Nanobody variants against a putative Se/S carrier protein-like domain

The target is a putative Se/S carrier protein-like domain-containing protein from the Terrabacteria group, and the sequence used may be just one domain of it. Its binding site is made of strands and nearby loops.

Target sequence: MREKTLQCILSFHNTVDALQMEKLGKEKDLSGRLIPLPSVISAGCGLAWSTALENKESTLAACKEAGLEPSAVHEILF

Starting nanobody (VHH): QVQLQESGGGLVQPGGSLRLSCAASGFSVRDNIMSWVRQAPGEGREWVSTIKWGGGPVYYADSVEGRFTIARDNVKNTLYLLMDSLKSDDTAVYYCARVEAGDSMELVLYWGQGTQVTVSS

A model of the two together, with the target as the first chain:
């Protein structure tokens, strides 16, 4: 099945922040995973966090609590 | 100010047809990549169709190819989705979107508000 669905993608300023996101995901049991930065995103480091759109608010809340600031939040069909 | 406003949804019997419209302002549909995306109750948003700028190619999800046609009217600055042979599985809110794309990924820049399509006997 090759249907594209909408994903929430967090990009980061640098690799350290992206790895911190992965650590935060494990510590807080967040749904999502680290992926290569999608090519349609022109700025950020080469890693991004991907999750279903329904998890956007909880993921951003966890980032804020941990002092982790994504560079941007994107909605991508793939 | 970019705005997208969908219309033309409604209740239709299986096998029926509808034409959805998406009136755009703040940019030209001719010069941009435009997509239709749908969301059935309790599900995520699923890509339906894309039309690229100029006389560029059109693309369809496998589930709608042969039944749906994406088109635009550059004079009215309006995007269309012509839906034929509708099935109950096509029941969803349909969104118009302006996107930035490669062939395998589409970054959504702007969404419309959506129009409800209900296919029910």
């Amino acid at each position: 099945m090759r249907e594209k669905t909408l994903q929430c993608i967090l990009s980061f300023h640098n690799t350290v922040d992206a790895l911190q996101m992965e650590k935060l995901g494990k510590e807080k049991d967040l749904s999502g995973r680290l992926i290569p930065l999608p090519s349609v995103i022109s700025a950020g480091c080469g890693l991004a966090w991907s999750t279903a759109l329904e998890n956007k608010e909880s993921t951003l809340a966890a980032c804020k609590e941990a002092g982790l600031e994504p560079s941007a939040v994107h909605e991508i069909l793939f | 100010q970019v705005q997208l406003q969908e219309s033309g949804g409604g209740l239709v019997q299986p096998g029926g047809s509808l034409r959805l419209s998406c009136a755009a302002s703040g940019f030209s549909v001719r010069d941009n990549i435009m997509s239709w995306v749908r969301q059935a109750p309790g599900e995520g948003r699923e890509w339906v169709s894309t039309i690229k700028w100029g006389g560029g190619p059109v693309y369809y999800a496998d589930s709608v190819e042969g039944r749906f046609t994406i088109a635009r009217d550059n004079v009215k600055n309006t995007l269309y989705l012509l839906m034929d042979s509708l099935k109950s599985d096509d029941t969803a809110v349909y969104y118009c979107a302006r996107v930035e794309a490669g062939d395998s990924m589409e970054l959504v820049l702007y969404w419309g508000q959506g129009t409800q399509v209900t296919v029910s006997s």

Numbering is sequential along each chain, with no antibody scheme applied. The site comprises target strand residues T5, L6 and H74 to F78, and loop residues M1, R2, K4 and P38 to V40. The nanobody meets it with both its framework and its CDR3 loop.

All structures here are models, and the binding effects estimated from them have not been tested by experiment. Each candidate is made from, and compared with, the best design so far, called the baseline.

1. What happens with L107H, which replaces a binder CDR3 leucine resting against target V40 and I76? Computed binding goes down sharply, and the candidate has no reliable placement on the target. A polar imidazole ring is probably a poor partner for these aliphatic side chains.

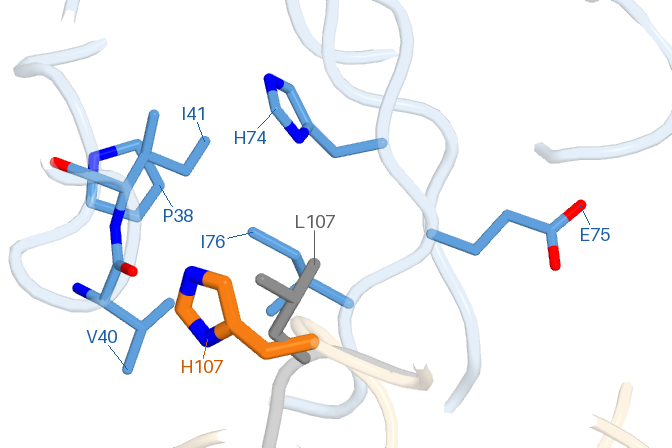
L107H is overlaid on the baseline pose, with the old side chain in gray, the new one in orange and target residues, including V40 and I76, in blue. In every panel, a dashed line is a polar contact in that particular model; the discussion ignores those that don't recur across predictions.

2. How does L107Y fare at the same contact with target V40 and I76? It brings a large predicted loss, and no trustworthy binding arrangement emerges. Tyrosine offers ample nonpolar surface, so its size, flat shape or hydroxyl may be the difficulty.

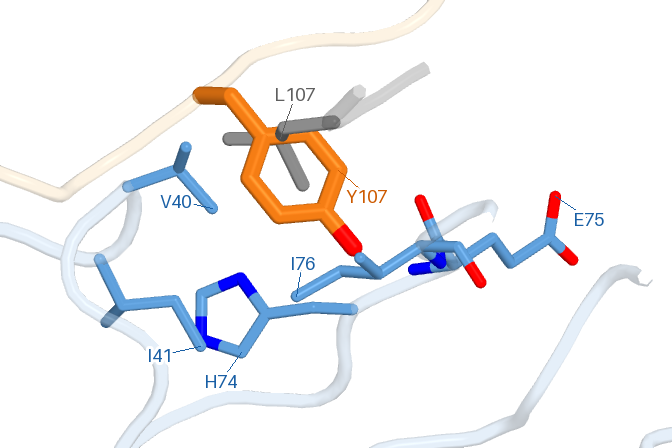
L107Y is overlaid on the baseline pose beside target V40, I41 and I76.

3. What does L107E do in place of that leucine on target V40 and I76? The predicted effect is strongly negative, with the complex left uncertain. Burying a carboxylate against nonpolar groups would cost it its water without supplying a partner, which may explain the result. The baseline keeps L107.

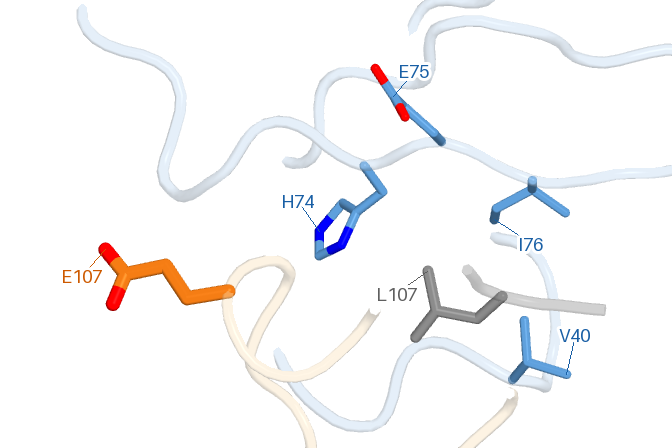
L107E is overlaid on the baseline pose near target V40, E75 and I76.

4. Binder E106 in CDR3 forms a salt bridge with target K4, and meets target L77 through packing and a backbone hydrogen bond. What follows from E106Y? The candidate is a better predicted binder and becomes the baseline. Y106 retains the backbone bond and lies against both K4 and L77. Lysine has a long hydrocarbon stem, and covering it and the leucine with a ring seems worth more than the salt bridge.

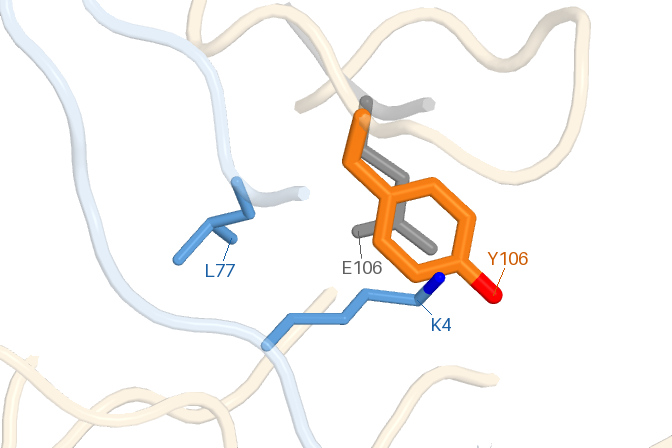
E106Y is shown with target K4 and L77.

5. With binder Y106 now against target K4 and L77, what is the effect of Y106R? Computed binding falls steeply, and the model settles on no dependable complex. Arginine removes the aromatic ring and would put a positive charge near K4, either of which could be costly.

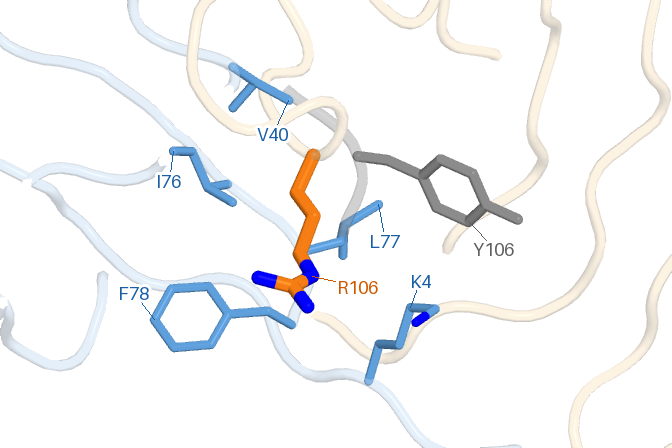
Y106R is overlaid on the baseline pose near target K4, L77 and F78.

6. What if Y106V and L107V come together, changing the tyrosine on target K4 and L77 and the leucine on target V40 and I76? The pair is expected to reduce affinity greatly, and its contacts cannot be assigned with confidence. Valine suits strands but may be too short to reach these partners. The share of each substitution is unknown.

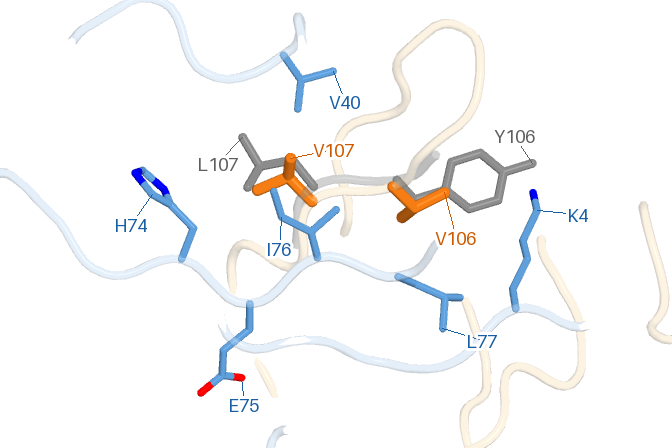
Y106V and L107V appear with target K4, V40, I76 and L77.

7. Binder S104 in CDR3 hydrogen-bonds to target K4 through its backbone. How does S104I compare? It is a far poorer predicted binder, with no well-defined position on the target. A bulky side chain branched close to the backbone may prevent the loop shape that this bond requires.

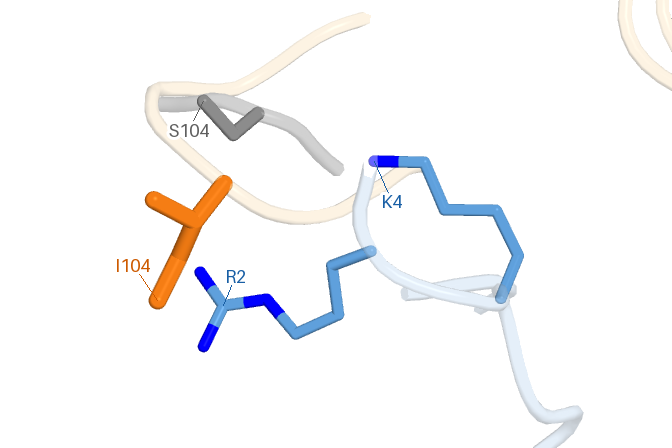
S104I is shown beside target R2 and K4.

8. What comes of pairing I33D, at a CDR1 residue with no lasting target contact, with S104G, at the serine whose backbone bonds to target K4? The result is a predicted gain, and both substitutions enter the baseline. D33 also lacks a consistent contact, while G104 keeps the bond. The contacts therefore do not explain the gain. Glycine may let the loop turn more easily, but neither substitution is tested alone.

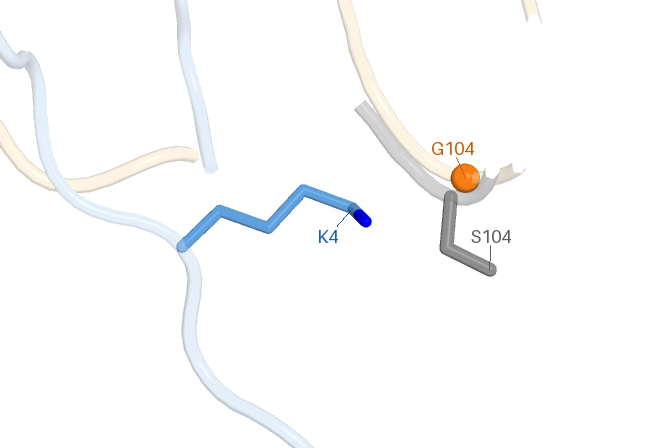
S104G is shown with target K4.

9. How does Y106L affect the position that lies against target K4 and L77 and bonds to the L77 backbone? The predicted effect is strongly negative, and the binding geometry becomes uncertain. Hydrophobicity alone is apparently insufficient here, and tyrosine's broad, flat ring may fit in a way that branched leucine cannot.

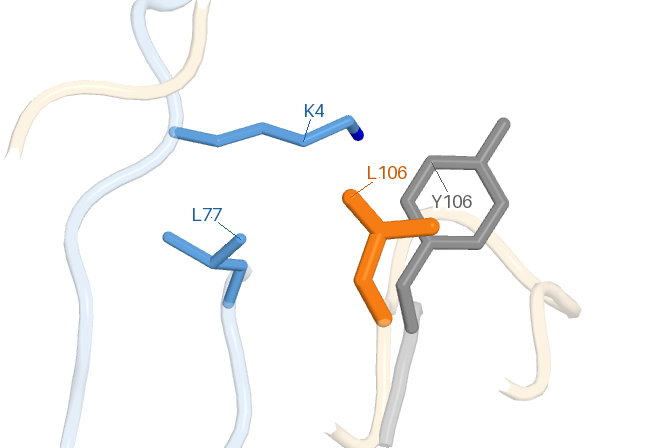
Y106L appears alongside target K4 and L77.

10. Binder A101 in CDR3 only grazes target V40. What does A101L do? Computed binding drops a long way, with no reliable complex to inspect. So faint a starting contact does not account for this, though a larger side chain could disturb the fold of the loop itself.

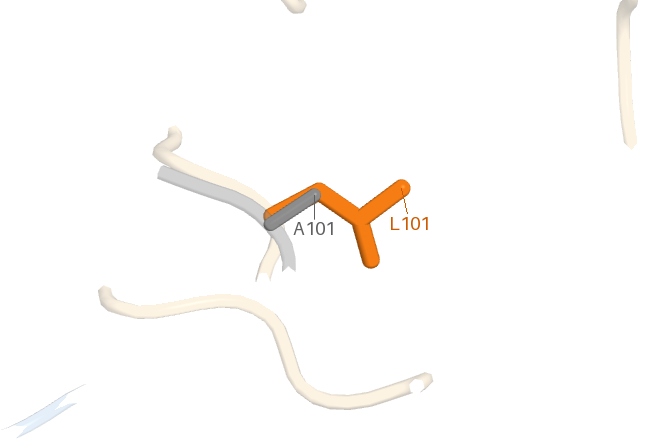
A101L is shown with no target residue close enough to draw.

11. Binder M105 in CDR3 nestles against target P38, I76 and F78. What is expected of M105I? It is expected to reduce affinity severely, and the candidate cannot be placed with confidence. Both residues are nonpolar, which suggests that methionine's length and unbranched flexibility matter in reaching across this patch.

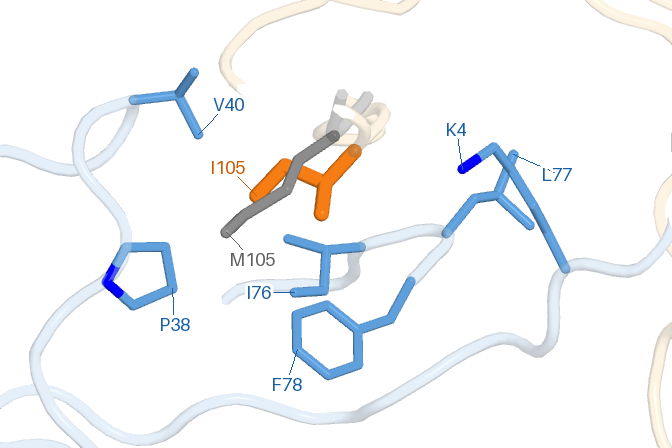
M105I is shown among target P38, I76 and F78.

12. What results from D103L with Y106L, replacing a CDR3 aspartate hydrogen-bonded to target S39 and the tyrosine on target K4 and L77? There is a large predicted loss, and the new contacts are unresolved. A leucine side chain cannot hydrogen-bond to S39, but Y106L is already very damaging alone, so this candidate says little about binder position 103.

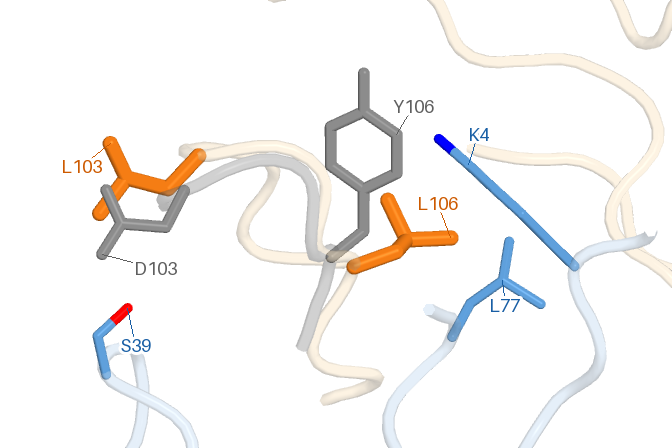
D103L and Y106L appear with target K4, S39 and L77.

13. Binder G102 in CDR3 brushes target S39 and V40. How does G102M turn out? The candidate is a much poorer predicted binder and lacks a convincing placement. There may be no room for a side chain, or the loop may need backbone angles that glycine adopts most easily.

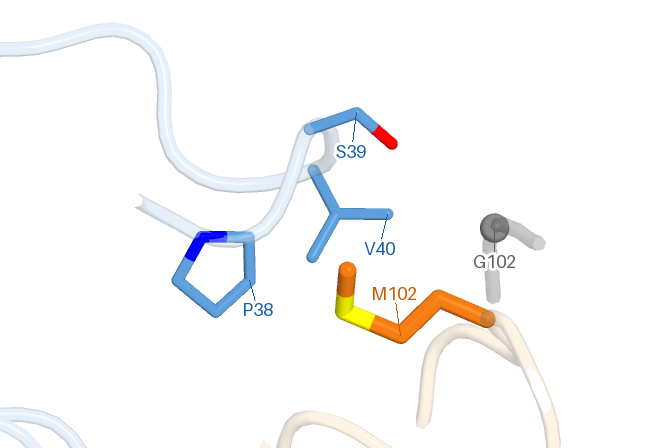
G102M is shown near target P38, S39 and V40.

14. Binder V108 in CDR3 pairs its backbone with that of target E75 and leans on target L77. What happens with V108W? Computed binding goes far down, leaving the arrangement of the chains in doubt. The large indole probably crowds a spot where the backbones must approach closely.

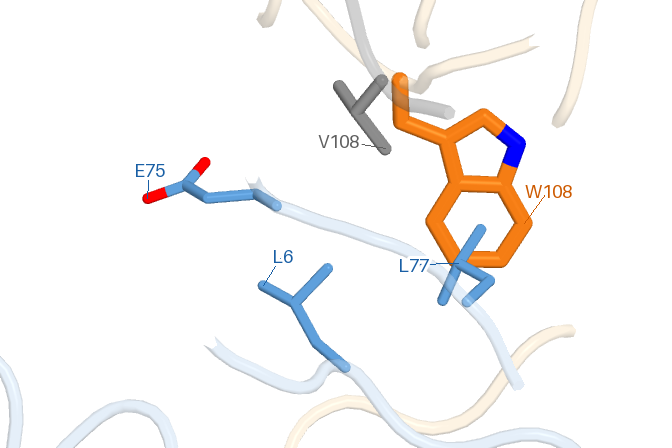
V108W is overlaid on the baseline pose with target L6, E75 and L77.

15. Binder E100 in CDR3 makes only glancing contact with target V40. What does the charge reversal E100R bring? The predicted effect is positive, and this candidate becomes the baseline. R100 hydrogen-bonds to the backbone of V40. Arginine can reach out and donate a hydrogen bond to a carbonyl, as glutamate cannot, which plausibly explains the gain.

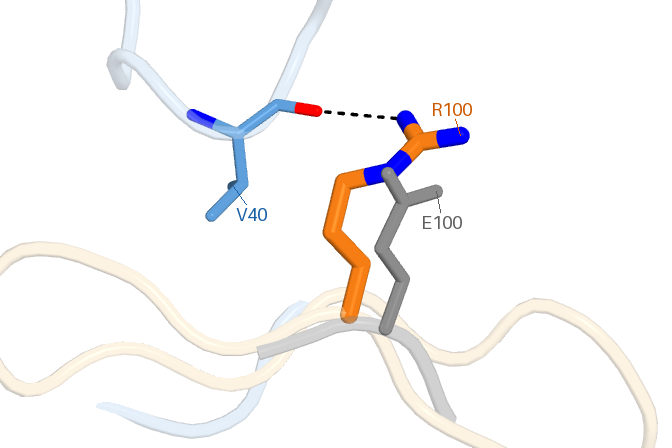
E100R is shown with target V40.

16. How do M105Y and Y106L perform together, replacing the methionine on target P38, I76 and F78 and the tyrosine on target K4 and L77? They give a large predicted loss and no dependable model of the interface. A rigid ring may fit badly at binder position 105, but Y106L, damaging alone in the previous baseline, could account for the result.

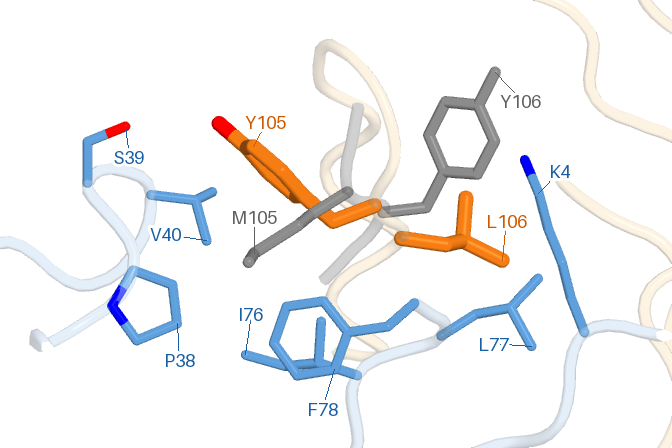
M105Y and Y106L appear with target K4, P38, I76, L77 and F78.

17. Binder K52 in CDR2 has no persistent contact with the target. What is the effect of K52F? Computed binding goes down, so the baseline keeps lysine. F52 makes no lasting contact either, and the interface offers no explanation. An indirect effect on the nanobody's loops is possible.

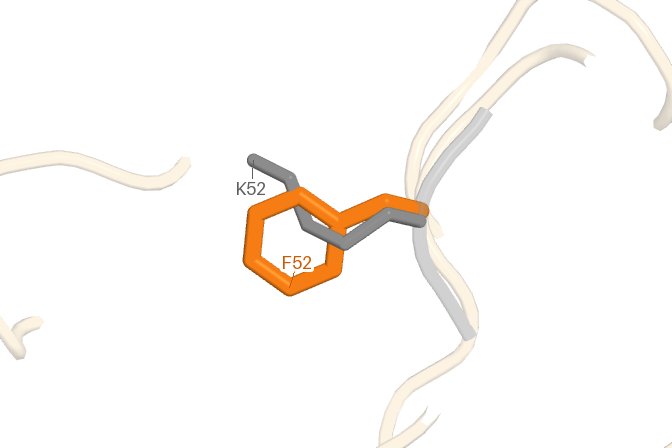
K52F is shown with no target residue near enough to include.

18. What happens when M105K replaces the methionine lying against target P38, I76 and F78? The substitution is expected to reduce affinity greatly. K105 still reaches I76 and F78 but loses P38. In the framework, binder V37 loses its contact with target L77, and binder R45 its backbone bond to target L6. A charge on this nonpolar patch may shift how the whole nanobody sits.

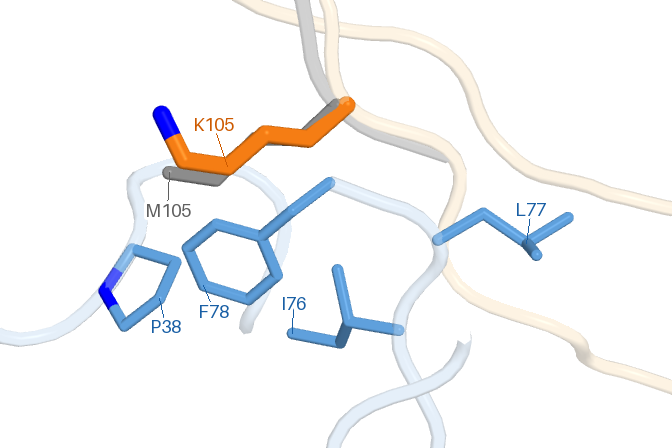
M105K is shown with target P38, I76, L77 and F78.

19. What follows from P57D, at a CDR2 proline without stable target contact, together with R100L, at the arginine bonded to the backbone of target V40? The candidate is a far poorer predicted binder. D57 gains no regular contact, and L100 merely skims V40. The missing hydrogen bond is a plausible cause, but replacing proline could also alter CDR2, and the effects cannot be separated.

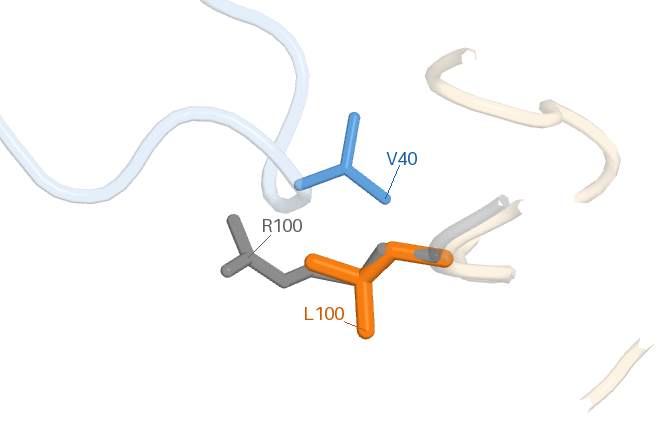
R100L is shown beside target V40.

The best design overall is candidate 15, which carries I33D, E100R, S104G and E106Y. It is a far better predicted binder than the starting nanobody, and its interface is modeled with confidence.

Final sequence: QVQLQESGGGLVQPGGSLRLSCAASGFSVRDNDMSWVRQAPGEGREWVSTIKWGGGPVYYADSVEGRFTIARDNVKNTLYLLMDSLKSDDTAVYYCARVRAGDGMYLVLYWGQGTQVTVSS

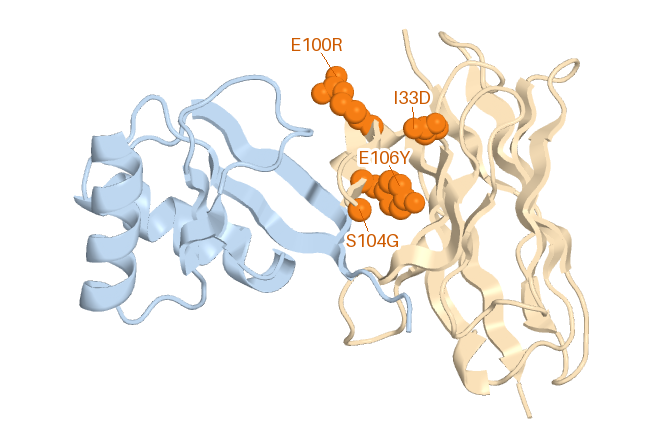
The whole final complex shows the target in pale blue and the binder in pale orange, with side chains that differ from the start as orange spheres.

Against this target, the predictions favor a binder that pairs backbone with backbone and covers the adjacent nonpolar surface. In CDR3, Y106 and V108 bond to target L77 and E75. In the framework, R45, W47 and D62 bond to the backbones of target L6, K4 and R2. Binder V37 and W111 add packing against target L77 and L6, and binder E65 forms a salt bridge with target R2. These framework positions are not varied, so their side-chain preferences remain open.

Within the binder's CDR3, the predictions favor flexible, nonpolar methionine at 105 for target P38, I76 and F78, tyrosine at 106 for target K4 and L77, leucine at 107 for target V40 and I76, and compact valine at 108. Hydrogen bonds from binder R100 and D103 reach the target loop at V40 and S39. Small residues are preferred at binder positions 101, 102 and 104, although the benefit of G104 is seen only together with D33.

The substitutions to avoid, by these predictions, put charge at 105 or 107, a ring at 107, arginine or leucine at 106, phenylalanine at 52, or bulk at 101, 102, 104 or 108. Even exchanging one nonpolar residue for another, as in M105I, can bring a large predicted loss, so the favored side chains match the target in shape as well as chemistry.